# Side-chain swaps in a minibinder for the RimM PRC barrel

The target was the PRC barrel domain of the ribosome maturation factor RimM from Yersinia pestis bv. Antiqua. Its site comprised a largely hydrophobic strand surface and adjoining loops bearing both polar and aromatic residues.

Target sequence: EDDYYWKDLMGCQVVTTTGYELGKIIDMMETGSNDVMVVKANLKDAFGMKERLVPFLHGQVIKKVDLTAQRVEVDWDPGF

Starting design, an 88-residue helical minibinder: SEEERARNKLRLIVIFMLIALEAASSQAQRDSISEFMRALLNDPELSFDEIVDRFIEYVRDNFSDETARDVFRKMEVLLEKFYEDINQ

The predicted pose of the binder on its target:
Amino acid sequence: EDDYYWKDLMGCQVVTTTGYELGKIIDMMETGSNDVMVVKANLKDAFGMKERLVPFLHGQVIKKVDLTAQRVEVDWDPGF
Amino acid sequence: SEEERARNKLRLIVIFMLIALEAASSQAQRDSISEFMRALLNDPELSFDEIVDRFIEYVRDNFSDETARDVFRKMEVLLEKFYEDINQ
């Protein structure tokens, strides 16, 4: 169920395919289709972001989910 | 507040990005969607209605009629929820 995956995603580090750390997942936004991760940016984020909204689209955006390592790899522009 | 309005615009733009990316069939199309959405983000004077109008125009111009109808169906549902959420 969705609650199972959301619970496991909370607190995971989100990193881009180029190695940039976008921040930690603090919430999920339900859309009725695919969800959107609410990612709290790290302090002194290089792009000046405090928060990012990253669509949870497997394949297109979400490249790898590693719940053991608590990391999610995404193809996402860190300035967005 | 101005900050709340800016955050809600970001939410709207990301919702639109989500449904457009779901409909995309190539990397070139995904790049085009990202470029379009960034242009919306970089124009702080746009109203919610103007963002909606630009998204409708973009979808009509850049997807087949069949795909655009699917996107607009999803958009209708998501907009209804979005406006309910911000008008609490």

On RimM, the strands contributed Met29, Val36, Glu51, Leu53 and Pro55, among others, while the loops supplied Glu30 to Asn34, Leu57, Gln60, Trp76 and Phe80. All structures and outcomes here were computed, not measured, and real binding may differ. Each step was compared with the running best, initially the starting design.

1. Leu10Val and Arg38Trp were made together in the binder. Leu10, in helix 1, had rested on RimM Leu53; Arg38, in helix 2, had formed a salt bridge with the target's Asp77, hydrogen-bonded to its Gly79 backbone and touched its Phe80. Predicted affinity fell. The variant could not be placed reliably on the target, leaving the contribution of each swap unknown.

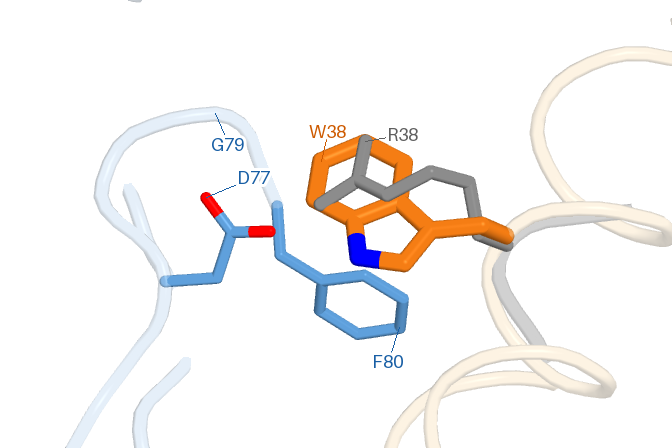
Arg38Trp overlaid on the earlier pose near RimM Asp77, Gly79 and Phe80, with the old side chain gray, the new one orange and target residues blue. These views use one predicted model apiece and draw its polar contacts as dashes; the text goes by what most predictions agree on, which may be fewer bonds.

2. Met37Leu and Arg38Met changed two helix 2 neighbours that lay against RimM Phe80, the arginine also pairing with target Asp77. Together they were expected to reduce affinity. No dependable bound arrangement emerged, so the loss could not be traced to a particular contact.

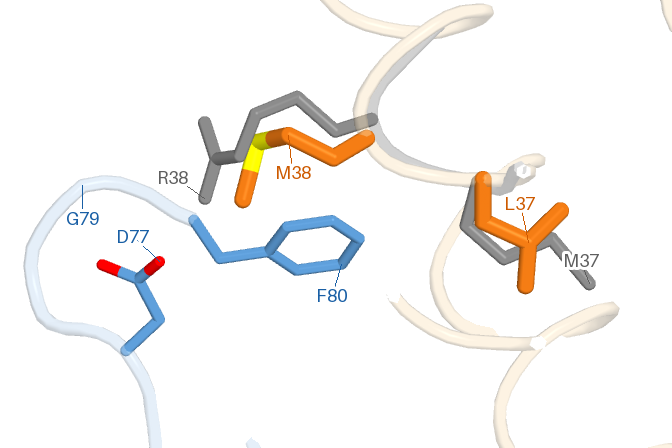
Met37Leu and Arg38Met beside RimM Asp77, Gly79 and Phe80.

3. Leu78Ala shortened a helix 4 side chain that had leaned on RimM Thr31. Predicted affinity rose sharply, and the variant became the running best. Alanine only grazed that threonine, but binder Ile15, Leu18 and Lys81 gained contacts with target Thr31, Pro55 and Glu30, respectively, while binder Arg38 lost its bond to the target's Gly79 backbone. Removing bulk probably let the binder settle closer around the loop.

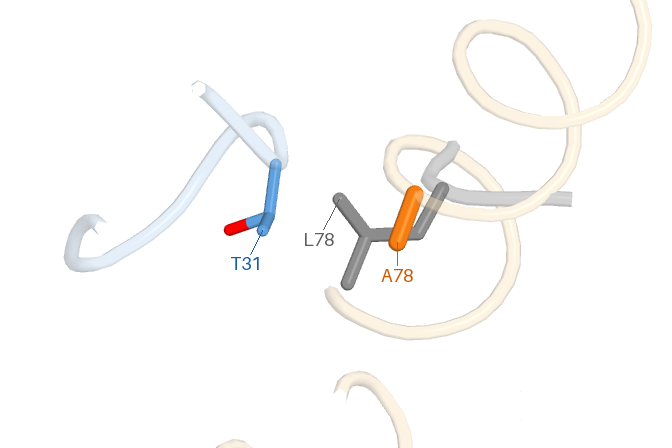
Leu78Ala beside RimM Thr31.

4. Leu18Asn and Leu21His put polar groups into helix 1. Leu18 had touched RimM Asn34, Pro55 and Leu57; Leu21 had shared that leucine and bonded through its backbone to target Gln60. A large fall in predicted affinity followed, with no trustworthy placement of the binder. Burying polar side chains without suitable partners may have been costly, though neither swap was isolated.

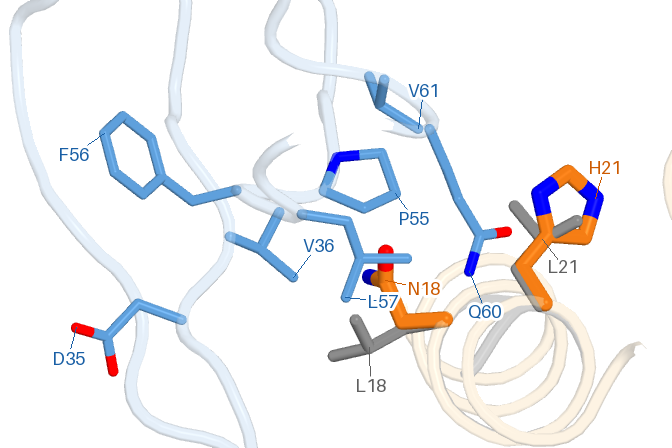
Leu18Asn and Leu21His overlaid on the earlier pose, near RimM residues including Pro55, Leu57 and Gln60.

5. Arg11Tyr replaced a helix 1 residue lying across RimM Met29 and Leu53, and Lys81Ala trimmed a helix 4 residue touching target Glu30 and Thr31. The pair was expected to reduce affinity greatly. The complex was too uncertain to assign contacts; a rigid ring may have fitted poorly where arginine could bend, but the lysine swap could also have contributed.

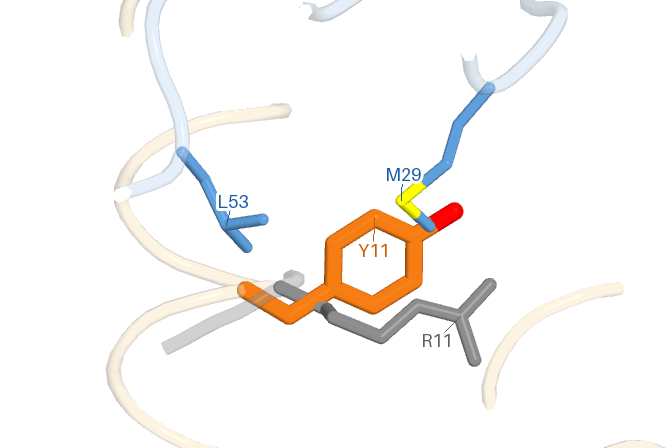
Arg11Tyr with RimM Met29 and Leu53.

6. Leu18Gly removed the helix 1 side chain contacting RimM Asn34, Pro55 and Leu57, while Arg38Gln neutralised the helix 2 partner of target Asp77 and Phe80. Predicted affinity climbed markedly, and both swaps were carried forward. The Gly18 backbone hydrogen-bonded to target Asn34, whereas Gln38 scarcely reached its former partners. Binder Ile19 met target Ser33, and the binder's Ala24 backbone and Arg30 bonded to target Gln60, although some contacts, including binder Leu21 with target Leu57, disappeared. Glycine plausibly let the helix approach more closely, but the two effects were not separated.

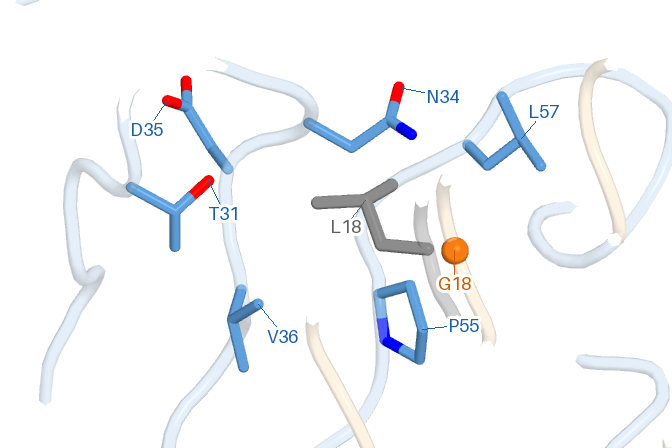
Leu18Gly among RimM residues including Thr31, Asn34, Pro55 and Leu57.

7. Met17Ile altered a helix 1 residue nestled against RimM Trp76 and Phe80. The swap was expected to reduce affinity. Isoleucine touched the same aromatic rings, so the contacts did not explain the decline.

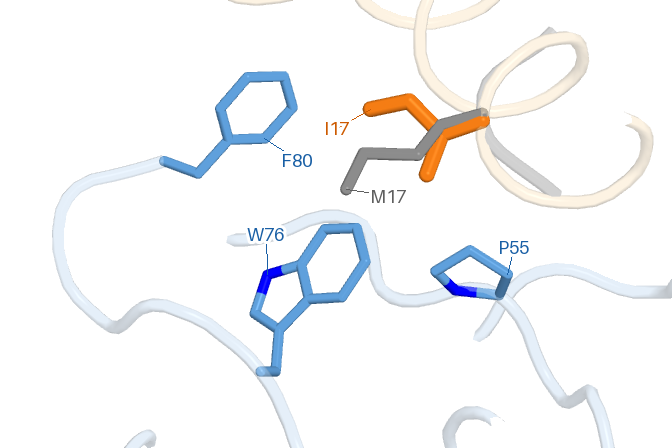
Met17Ile with RimM Pro55, Trp76 and Phe80.

8. Gly18Phe in helix 1 was combined with Ala24Ser in the following loop. The original residues had made backbone hydrogen bonds to RimM Asn34 and Gln60, respectively. Predicted affinity dropped steeply, and the binder had no well-defined position. A phenyl ring probably lacked room where the helix ran close to the target, although serine's part was unresolved.

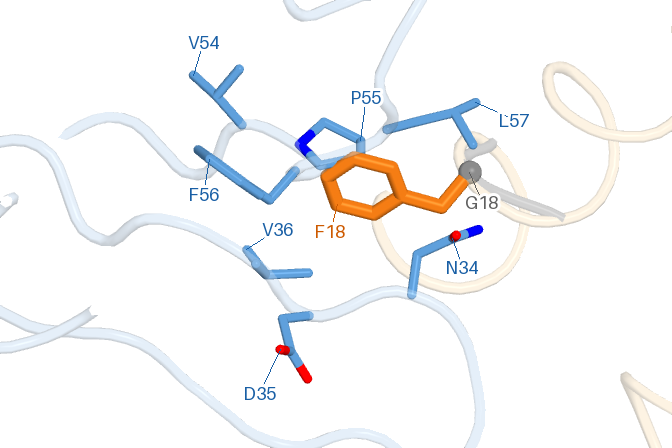
Gly18Phe overlaid on the earlier pose, near RimM residues including Asn34, Val36, Pro55 and Leu57.

9. Ile15Gln accompanied Gly18Phe in this step. Within helix 1, Ile15 had rested against RimM Thr31 and the Gly18 backbone had bonded to target Asn34. The expected loss of affinity was large. No reliable complex was obtained; the swap shared with step 8 suggested crowding at position 18, without excluding a cost from glutamine.

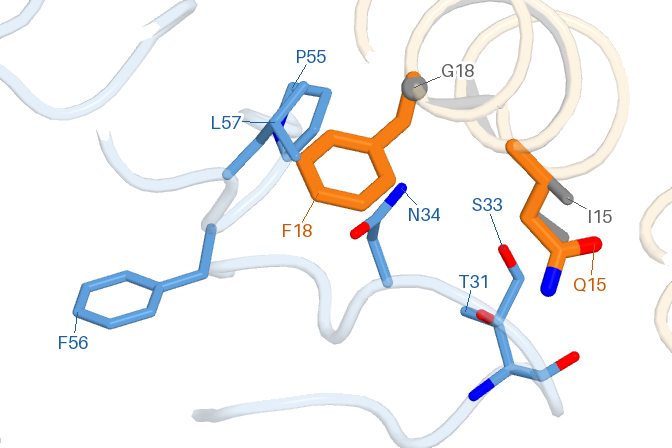
Gly18Phe and Ile15Gln overlaid on the earlier pose, near RimM residues including Thr31, Asn34 and Pro55.

10. Arg11Ile and Met17Val placed branched side chains in helix 1, where Arg11 had contacted RimM Met29 and Leu53, and Met17 target Trp76 and Phe80. This pair was expected to enhance affinity and entered the running best. Ile11 kept both partners, while Val17 kept only the tryptophan. Binder Met37 gained target Trp76, and binder Ile13 lost target Phe80. A compact, uncharged residue at position 11 may have suited the hydrophobic strands, though credit belonged to the pair.

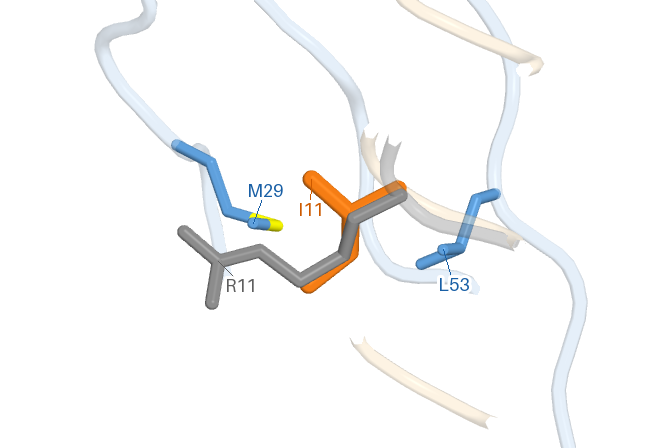
Arg11Ile with RimM Met29 and Leu53.

11. Ser34Ala removed a hydroxyl from a helix 2 residue touching RimM Phe80. Predicted affinity was essentially unchanged, and serine was retained. Alanine maintained the contact, suggesting that the hydroxyl contributed little.

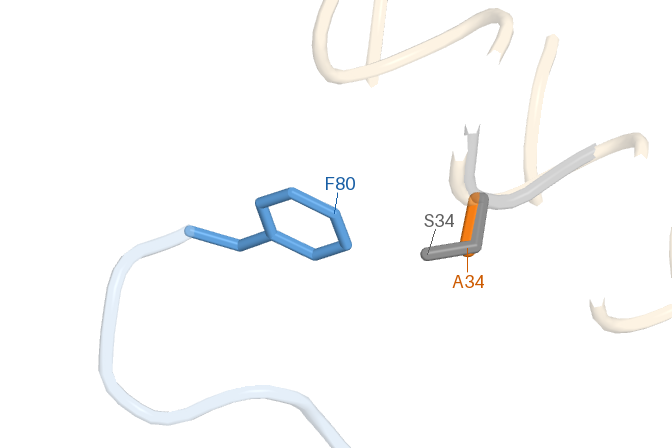
Ser34Ala beside RimM Phe80.

12. Ile11Trp enlarged the helix 1 side chain spanning RimM Met29 and Leu53. Predicted affinity fell heavily. Tryptophan still reached the methionine but lost the leucine, probably because its broad ring could not sit where the smaller aliphatic group had.

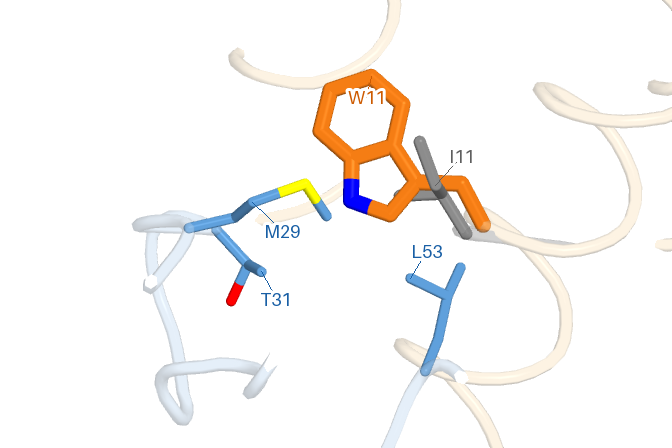
Ile11Trp with RimM Met29, Thr31 and Leu53.

13. Asp85Pro changed a residue near the end of helix 4 that only brushed RimM Glu30. It was expected to reduce affinity substantially. Proline made no persistent target contact, while binder Lys81 gained a salt bridge to that glutamate. These contacts hardly explained the result; proline, lacking a backbone amide hydrogen, may have disturbed the helix.

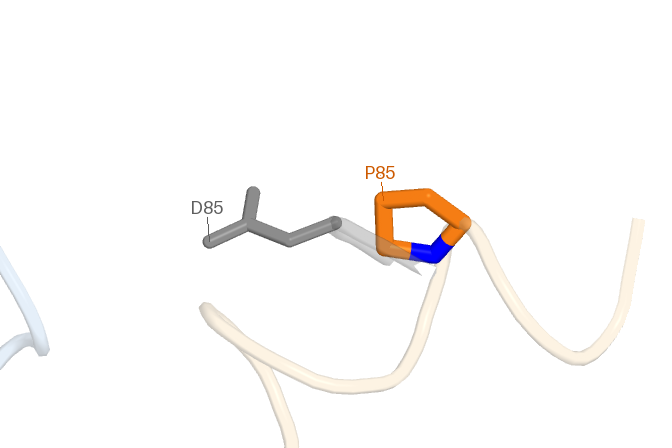
Asp85Pro with the old binder overlaid on the new pose and no target residue near enough to draw.

14. Ile11Tyr and Leu21His were paired in helix 1. Ile11 had lain on RimM Met29 and Leu53, and the Leu21 backbone had bonded to target Gln60. The result was a steep fall in predicted affinity. Tyrosine nevertheless kept both partners, added target Thr31 and Val36, and bonded to the target's Glu30 backbone; histidine touched target Val61 instead of Gln60. The added contacts did not account for the outcome, which might have reflected aromatic bulk at position 11, the lost bond at position 21, or both.

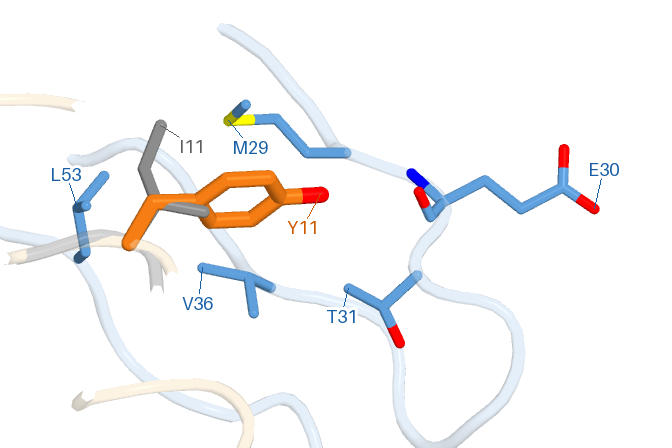
Ile11Tyr among RimM Met29, Glu30, Thr31, Val36 and Leu53.

15. Val14Trp replaced a helix 1 residue seated on RimM Val36, Leu53 and Pro55, and Ala24Asn a loop residue whose backbone bonded to target Gln60. Predicted affinity declined sharply. Tryptophan bonded to the target's Leu53 backbone and reached its Trp76 and Phe80 but left its Val36; asparagine held no lasting contact. Binder Ile11, Gly18 and Arg30 lost their links to target Leu53, Asn34 and Gln60, respectively, as though the ring had wedged the surfaces apart, although the loop swap may have contributed.

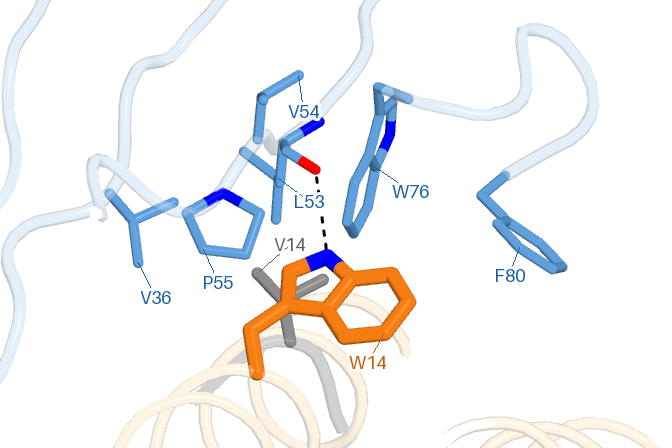
Val14Trp among RimM residues including Val36, Leu53, Pro55, Trp76 and Phe80.

16. Ile15Asp and Leu41Trp altered the helix 1 contact with RimM Thr31 and a helix 2 contact with target Phe80. Together they were expected to reduce affinity considerably. Aspartate made hydrogen bonds along the target's Thr31 to Asn34 loop, and tryptophan stayed on the phenylalanine. However, binder Ile11 lost target Leu53, and binder Gly18 its bond to target Asn34. Burying a charge or accommodating the ring may have cost more than the new bonds returned.

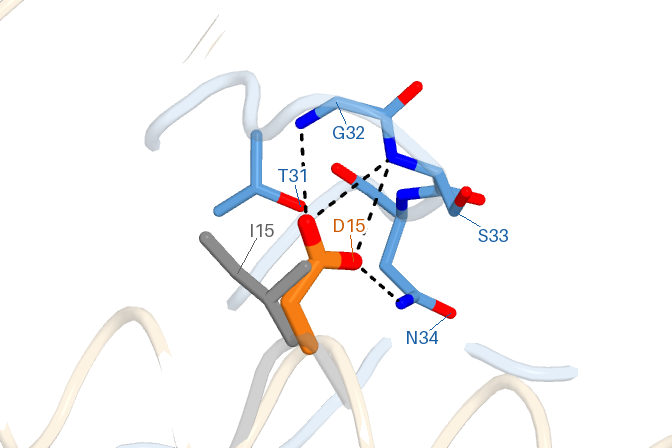
Ile15Asp beside RimM Thr31, Gly32, Ser33 and Asn34.

17. Ser34Met lengthened a helix 2 neighbour of RimM Phe80, and Lys81Gln neutralised the helix 4 residue against target Glu30 and Thr31. Predicted affinity held about level, and neither swap was kept. Methionine additionally reached target Trp76, and glutamine bonded to the backbone of target Glu30 and Gly32. Binder Met37 lost that tryptophan, so the gains may partly have been an exchange of contacts.

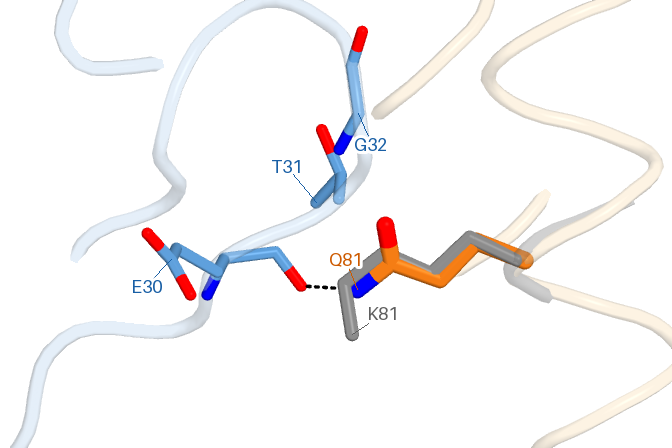
Lys81Gln beside RimM Glu30, Thr31 and Gly32.

18. Gln38Arg restored the starting residue in helix 2, where glutamine by now rested on RimM Phe80. There was little change in predicted affinity, and glutamine stayed. Arginine kept that contact and recovered the salt bridge to target Asp77, whose benefit was perhaps offset by the cost of drawing both charges out of water.

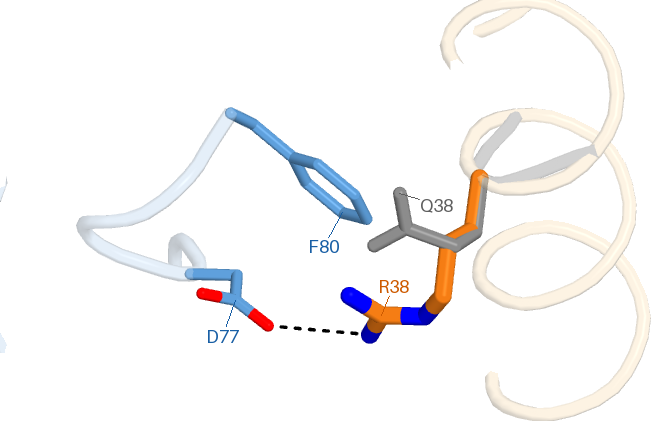
Gln38Arg with RimM Asp77 and Phe80.

19. Arg30Lys was combined with Gln38Arg in helix 2, where Arg30 had hydrogen-bonded to RimM Gln60 and Gln38 had touched target Phe80. Predicted affinity remained much the same, leaving the running best in place. Lysine bonded to target Gln60 and paired with target Asp75, while arginine bridged to target Asp77. Repulsion between the new lysine and nearby target Lys63 may have cancelled any gain.

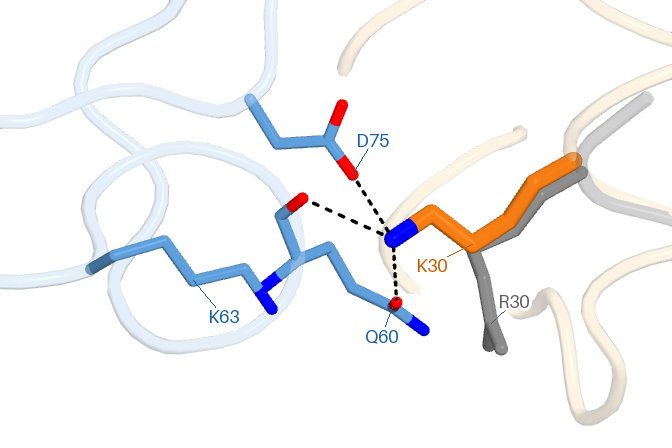
Arg30Lys with RimM Gln60, Lys63 and Asp75.

The best design overall was that of step 10, carrying Arg11Ile, Met17Val, Leu18Gly, Arg38Gln and Leu78Ala. Its predicted affinity was far above that of the start, and its interface was modelled with confidence.

Final sequence: SEEERARNKLILIVIFVGIALEAASSQAQRDSISEFMQALLNDPELSFDEIVDRFIEYVRDNFSDETARDVFRKMEVALEKFYEDINQ

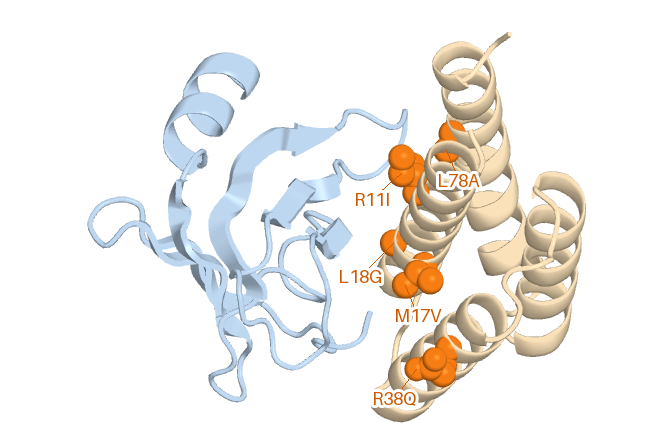
The whole final complex, with RimM pale blue, the binder pale orange and side chains differing from the start as orange spheres.

The predictions favored a binder whose helix 1 lay close to the target on compact aliphatic side chains: Leu10, Ile11 and Val14 over RimM Met29, Val36, Leu53 and Pro55, and Ile15 against target Thr31. They also favored very small residues beside the target's Glu30 to Asn34 loop, namely alanine at binder position 78 and apparently glycine at 18, since reversing its companion swap at 38 changed little. Binder Val17, Met37 and Leu41 gave hydrophobic cover to target Trp76 and Phe80, while binder Arg30 and the backbones of Leu21 and Ala24 hydrogen-bonded to target Gln60.

Binder positions 34 and 38 tolerated some variation, and extra salt bridges from helix 2 brought no clear predicted benefit. The changes to avoid were tryptophan at 11, isoleucine in place of methionine at 17, and proline at 85, together with, on the weaker evidence of paired swaps, aromatic rings at 14 or 18, tyrosine at 11, and polar replacements at 15, 18 or 21. A close, uncrowded fit appeared to matter more to predicted affinity than additional contacts.